The target was a DUF5335 family protein from an Acidobacteriota bacterium.

Target sequence: MNAPKRHGEWSKFLQFFTEQNRGRPTRLGVFERNGDSVIDYWIESGLVFIGVDIDPSTDSVTIQVLIGEMEHVVSEPQQIKFILSRSGDEDGIDITDSNGRTTVLRFEVAKTD

Starting minibinder: MKKFESEEELAEAIRDLLDELQDYLERSVDNGEVDEEKVKELEEKVEEVKANAKKIPKFARALNYVLFLFKMVKDKFEKLKKEEEERRR

Predicted complex (target, then binder):
């Protein structure tokens, strides 16, 4: 896997993503494949998106996702994808690590009544 | 210019284009790929999506993702193209 070569592009990508979405209500989950099934686990929802960043100074690359007062860390990220839901109503990002776990960040539709 | 018959069809086109842009960017970063015909193809798709989506509020952020990714694709393409030309001298 050529994740280290992608480091600089991911930094640009995550900076843009953070700037576009800071302040949005967000849900975070972790999904992992176990054989032929997917095990899912939603960690938090309704928290304010602060940012997502990549740390290039460690022995292994990490990505930090900051929502509310929580920090979720992805070690050895292998893939980052912008996501748009089938209907076009939800957007976010998927970060897959070297173990096949995918951290799923989705922005919630704000209610403004 | 291609017309999309529904918002679901447009959403699918945007998702597919995001994947194509990211795939090309990965190949260019990983392997130094320079493919002018593919970049022209991607540009055409970006313009189709932009024209159809810019008046639809729910696609505004997804369109920004498309435009940003294409800018990254173009910047890398131009950088690699210049490096190839300098080697030929």
């Amino acid at each position: 896997m050529n994740a280290p070569k992608r480091h600089g592009e991911w930094s640009k990508f995550l900076q843009f993503f953070t700037e576009q979405n800071r302040g949005r209500p967000t849900r975070l989950g972790v999904f992992e494949r176990n054989g032929d099934s997917v095990i899912d686990y939603w960690i938090e929802s309704g928290l304010v998106f602060i940012g997502v960043d990549i740390d290039p100074s460690t022995d292994s690359v990490t990505i930090q996702v900051l929502i509310g007062e929580m920090e979720h860390v992805v070690s050895e990220p292998q893939q980052i994808k912008f996501i748009l839901s089938r209907s076009g109503d939800e957007d976010g990002i998927d970060i897959t690590d070297s173990n096949g776990r995918t951290t799923v960040l989705r922005f919630e539709v704000a209610k403004t009544d | 210019m291609k017309k999309f018959e529904s918002e679901e069809e447009l959403a699918e086109a945007i998702r597919d284009l995001l994947d194509e842009l990211q795939d090309y960017l990965e190949r260019s970063v990983d392997n130094g790929e320079v493919d002018e015909e593919k970049v022209k193809e991607l540009e055409e798709k970006v313009e189709e999506v932009k024209a159809n989506a810019k008046k639809i509020p729910k696609f505004a952020r997804a369109l920004n993702y498309v435009l940003f990714l294409f800018k990254m694709v173009k910047d890398k393409f131009e950088k690699l193209k210049k490096e190839e030309e300098e080697r030929r001298r």

All structures and binding effects here were computed rather than measured, and may be mistaken.

The first mutant combined I14A and Q22E in binder helix 1, where I14 rested on target L84 and Q22 grazed target F13 and I80 to F82. The target was predicted to find it a looser partner than the starting baseline. E22 gained a salt bridge to target K81 and a hydrogen bond to the F82 backbone, but binder A14 and F59 both lost packing on L84, which may have outweighed those gains.

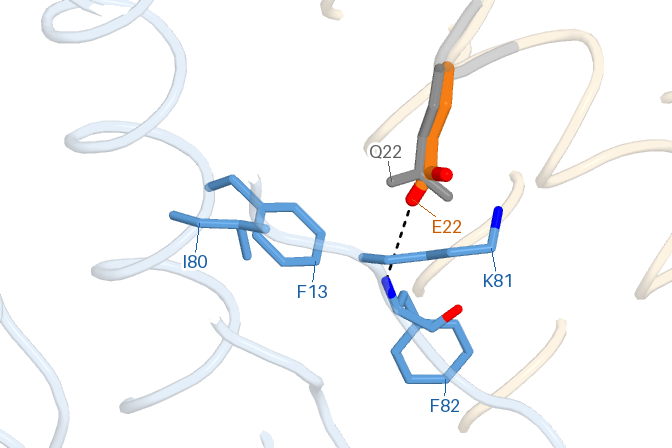
Q22E beside target F13, I80, K81 and F82, with the old side chain gray, the new one orange and target residues blue. The close-ups each come from a single predicted structure, whose polar contacts are dashed; the description keeps to bonds found in a majority of the models.

E26D shortened an acid that paired with target R6, and R88E reversed a charge with no stable target contact. Modelled binding moved neither up nor down, so the baseline stayed. D26 kept the salt bridge, suggesting that either length of acid could reach.

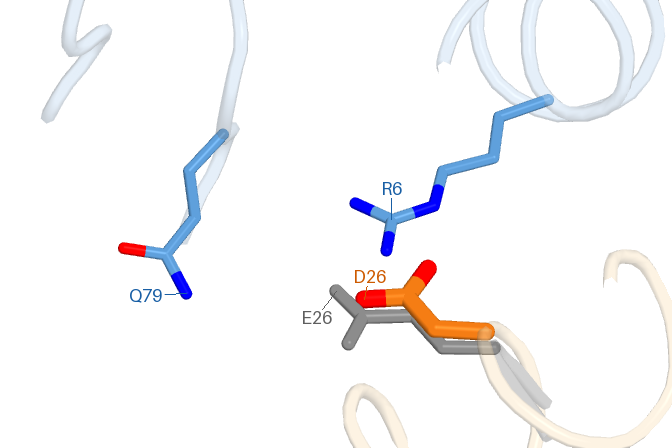
E26D with target R6 and Q79.

L25A trimmed a leucine that brushed target E9, while E26S removed the acid facing target R6. The prediction classed the pair as affinity-reducing. Neither small replacement held on to the target, and the missing salt bridge was a plausible cost.

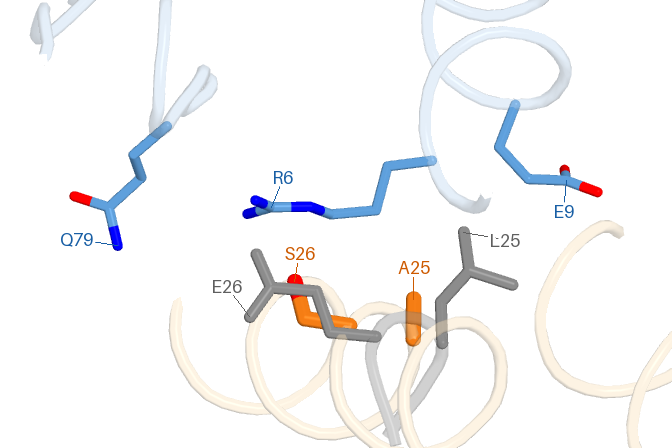
E26S and L25A near target R6, E9 and Q79.

In helix 3, N64D replaced a hydrogen-bond partner of target Q20, and L69E a leucine lying against target F13 and F82. Together they destabilized the modelled complex. Both acids made only glancing contacts. Burying a charge beside phenylalanines is usually costly, though the lost hydrogen bond could also have mattered.

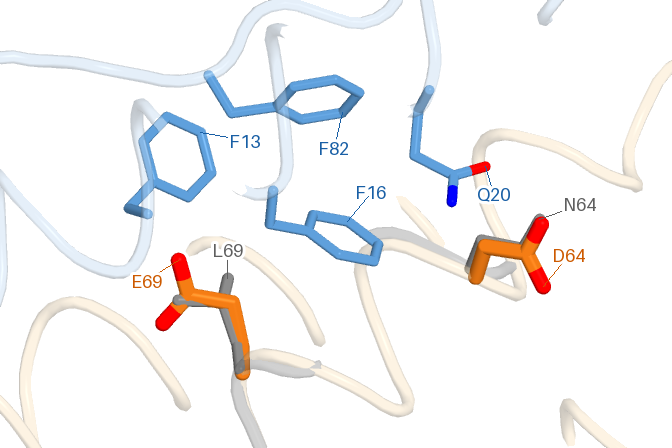
N64D and L69E among target F13, F16, Q20 and F82.

E26T came with A62E, changing the partner of target R6 and an alanine tucked against target L84. Set against the baseline, predicted binding was inferior. T26 lost R6, E62 only skimmed target S85 and R86, and binder I14 and R15 came off L84. Glutamate may have been too large and polar for that spot.

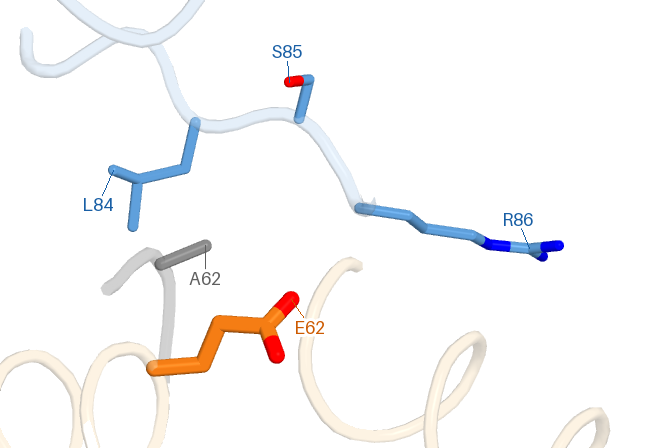
A62E beside target L84, S85 and R86.

E26K and D30S removed both acids paired with target R6; D30 had also touched target N2 and K5. The model indicated that binding would probably be compromised. K26 found no lasting partner, and S30 merely brushed target M1. A new salt bridge from binder K76 to target E9 apparently could not make up for leaving R6 unpaired.

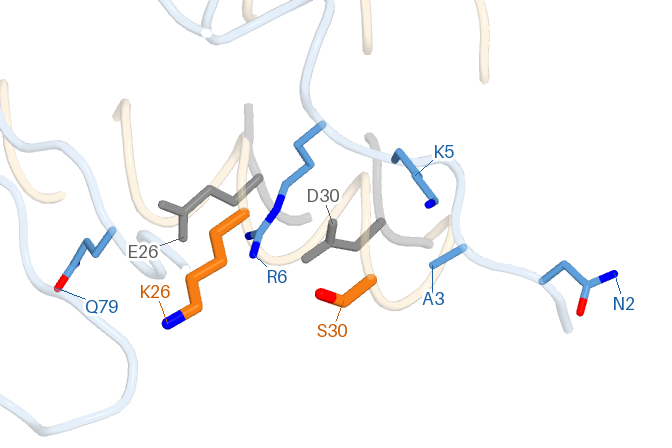
D30S and E26K with target N2, A3, K5, R6 and Q79.

R15H changed an arginine that lay on target L84 and R86 and hydrogen-bonded to the S85 and R86 backbone, while D30I removed an acid facing target R6. The target was predicted to find this an essentially unchanged partner, and neither mutation was kept. H15 still leaned on R86 and I30 on R6, so packing there and elsewhere may have offset the lost polar bonds.

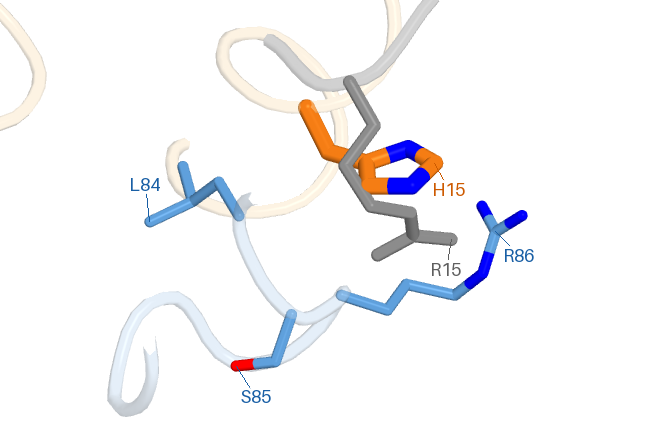
R15H against target L84, S85 and R86.

A11N altered an alanine skimming target L84 to G88. Alongside it, R61W replaced an arginine that paired with target D91 but sat near the like charge of target R24. Per the model, binding moved downward. N11 only grazed target R86, and W61 lay on target K111. Any relief from repulsion seemingly failed to cover the lost salt bridge and nearby backbone hydrogen bonds.

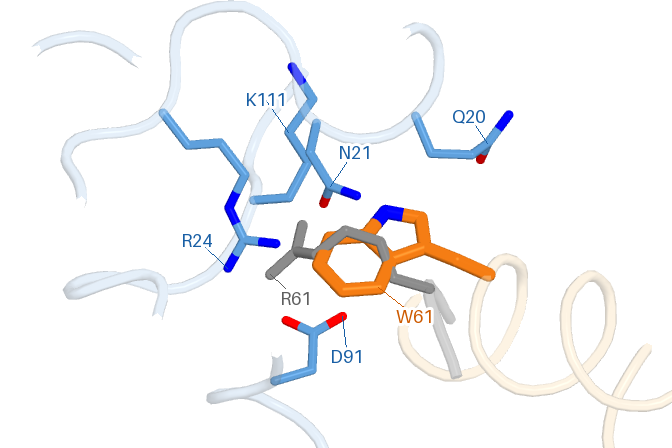
R61W with target Q20, N21, R24, D91 and K111.

E26Y put a ring in place of the acid on target R6, and K58R changed a lysine that touched target G88 and bonded to D89 and the S87 backbone. The prediction labelled this mutant affinity-enhancing, and it became the baseline. Y26 stayed against R6 and added hydrogen bonds to target W10 and the I80 backbone, while R58 kept lysine's polar bonds. Tyrosine's reach looked the likelier explanation, although neither mutation was tested alone.

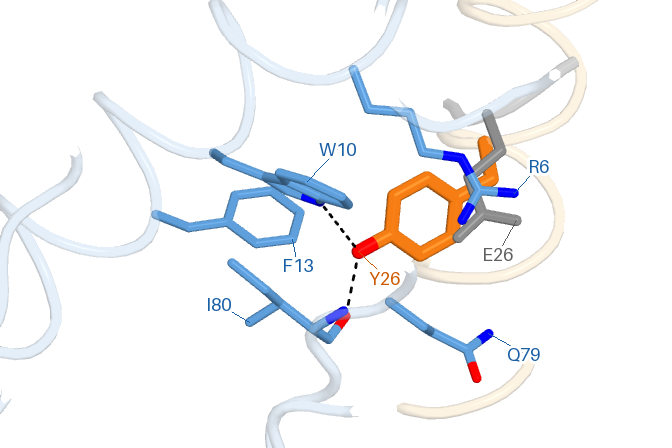
E26Y among target R6, W10, F13, Q79 and I80.

A11L enlarged the alanine near target R86 to G88, and M72P replaced a methionine resting on target E9, K12 and F13. The computed complex was severely destabilized. L11 gained packing on target L84, S87 and G88, but P72 retained only a faint touch on E9. Proline probably both emptied that site and strained helix 3.

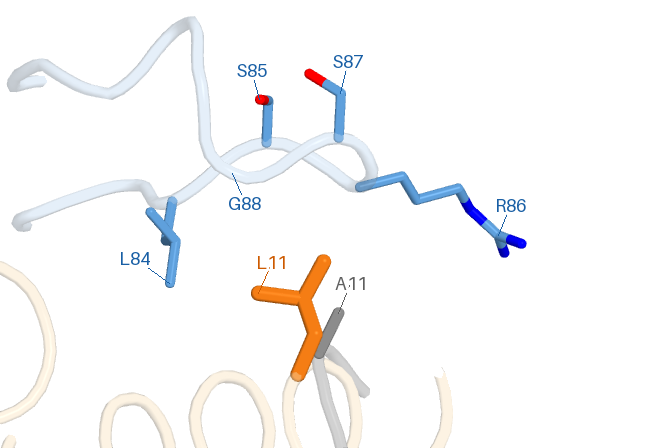
A11L beside target L84 to G88.

V29I enlarged a valine on target K5, R6 and E9, while L69S shrank the leucine on target F13 and F82. Predicted binding was indistinguishable from the baseline, which was retained. I29 kept the same neighbours, and S69 scarcely reached F82. New packing elsewhere, including binder Y65 on target L84, may have compensated, and serine brought no charge as glutamate had.

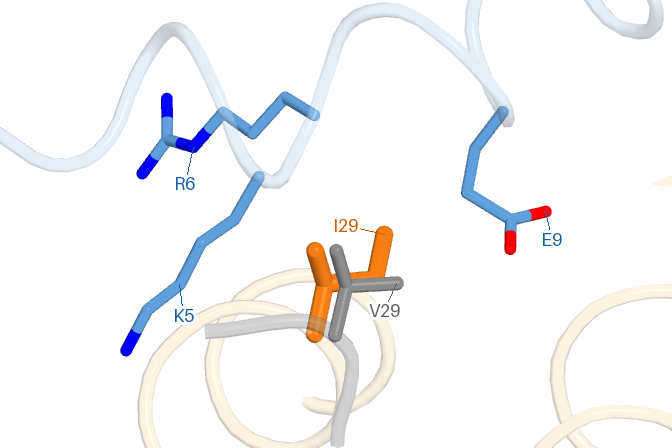
V29I with target K5, R6 and E9.

R15Q and M72V shortened the arginine on target L84 and R86 and the methionine on target E9, K12 and F13. The target was expected to find this a looser partner. Q15 hardly reached L84, and V72 only brushed E9, suggesting that neither filled the space its predecessor had.

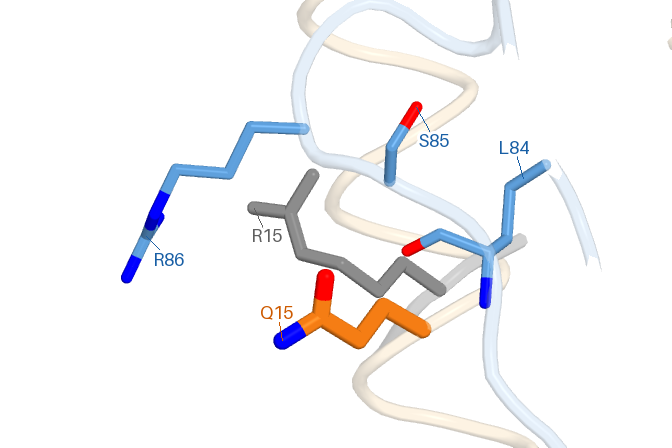
R15Q near target L84, S85 and R86.

Y26D removed the tyrosine bonded to target W10 and I80, and R58K restored lysine opposite target S87 and D89. Modelled binding moved downward. K58 made the same bonds as arginine, whereas D26 only rested on target R6, again pointing to the tyrosine's hydrogen bonds as the likely difference.

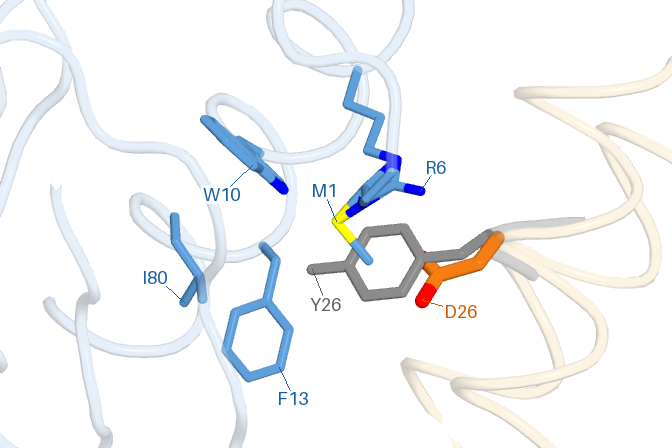
Y26D with target M1, R6, W10, F13 and I80.

Q22F replaced a glutamine bonded to the target F82 backbone. Y65F took the hydroxyl from a tyrosine that sat among target F16, F17 and F82 and hydrogen-bonded to N21 and D91. The pair was predicted to be affinity-reducing. F22 met target F13 and F65 stayed among the aromatics, but both positions lost their hydrogen bonds, which hydrophobic contact apparently could not replace.

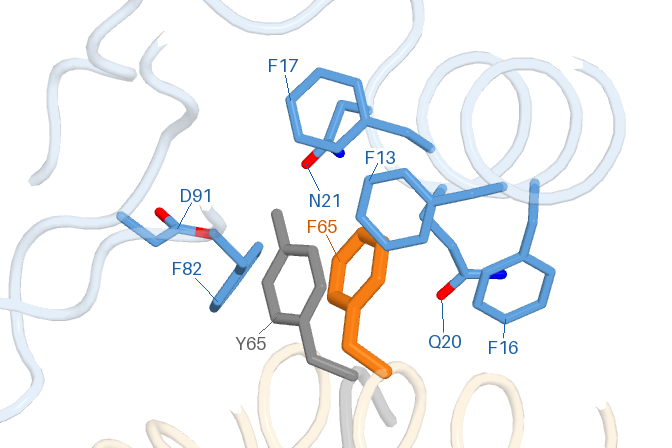
Y65F among target F13, F16, F17, Q20, N21, F82 and D91.

E41R changed a helix 2 residue with no stable target contact, and L69I reshaped the leucine on target F13 and F82. This stabilized the modelled complex, and both mutations joined the baseline. I69 kept the same partners and R41 found none, while target L84 gained binder Y65 and lost binder I14. The contacts did not clearly explain the gain.

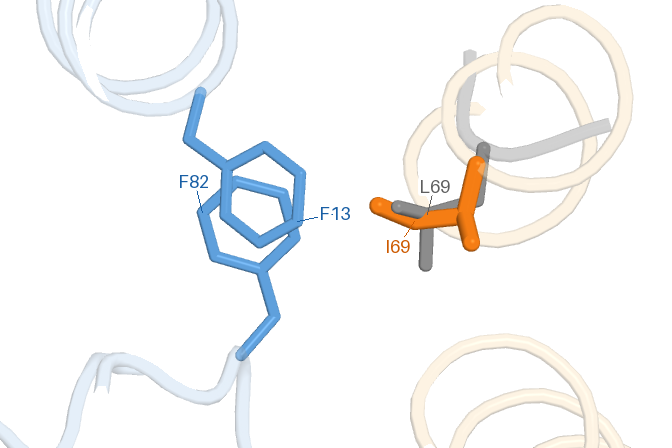
L69I against target F13 and F82.

A11Y replaced an alanine now resting on target S87, and R88E again changed a residue without a target partner. Compared with the baseline, computed binding was inferior. Y11 lay along target S85, R86 and G88 and bonded to the S85 backbone, but binder R58 lost its bonds to target S87 and D89. The ring may have crowded it off that loop.

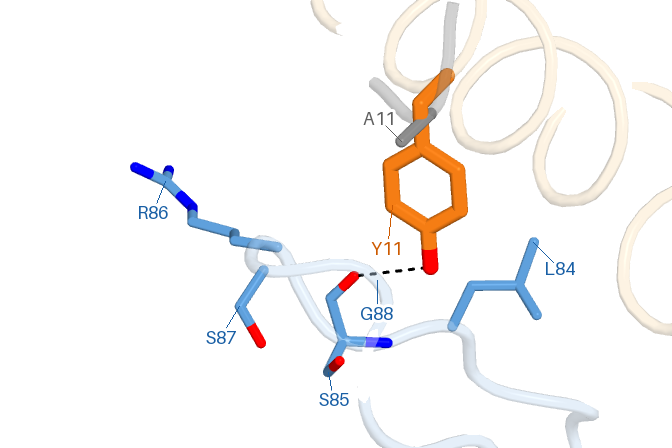
A11Y beside target L84 to G88.

A62P changed the alanine on target L84, and F68L the ring touching target K12, F13, F16 and F82. The model suggested that binding would probably be compromised. The binder shifted on the target, with P62 on target G88, L68 keeping only F13, and binder Y26 leaving target R6. Helix strain, lost aromatic packing or both could have been responsible.

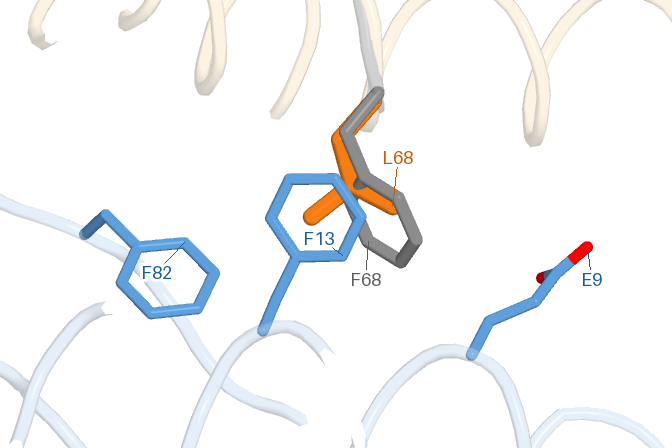
F68L near target E9, F13 and F82, with the old binder laid onto the new pose.

The best design carried E26Y, E41R, K58R and L69I. It was predicted to bind far better than the start, with a confidently modelled interface.

Final sequence: MKKFESEEELAEAIRDLLDELQDYLYRSVDNGEVDEEKVKRLEEKVEEVKANAKKIPRFARALNYVLFIFKMVKDKFEKLKKEEEERRR

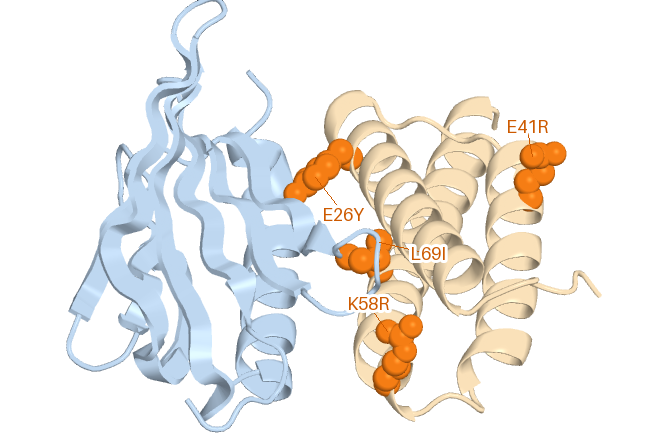
The whole final complex, with the target pale blue, the binder pale orange and side chains that differ from the start as orange spheres.

Overall, the predictions favored covering the target's phenylalanines (F13, F16, F17 and F82) with binder helix 3, using aromatic Y65 and F68, isoleucine at 69 and a long methionine at 72, with a small A62 against target L84. They also favored side chains that both packed and hydrogen-bonded: binder Y65 to target N21 and D91, binder Y26 to target W10 and I80, and binder Q22 to the target F82 backbone. Around these, a basic residue at binder 58 suited target D89, and binder R15 covered target L84 and R86. Binder V29 and D30 met target K5 and R6, though the D30 charge appeared dispensable.

The changes to avoid, all inferred from paired mutations, were prolines in helix 3, acids at binder 62 or 69, smaller residues at 68 or 72, larger ones at 11, and anything at 26 that let go of target R6. Trading established polar bonds for extra aromatic bulk, as at 22 and 61, was also predicted to weaken binding.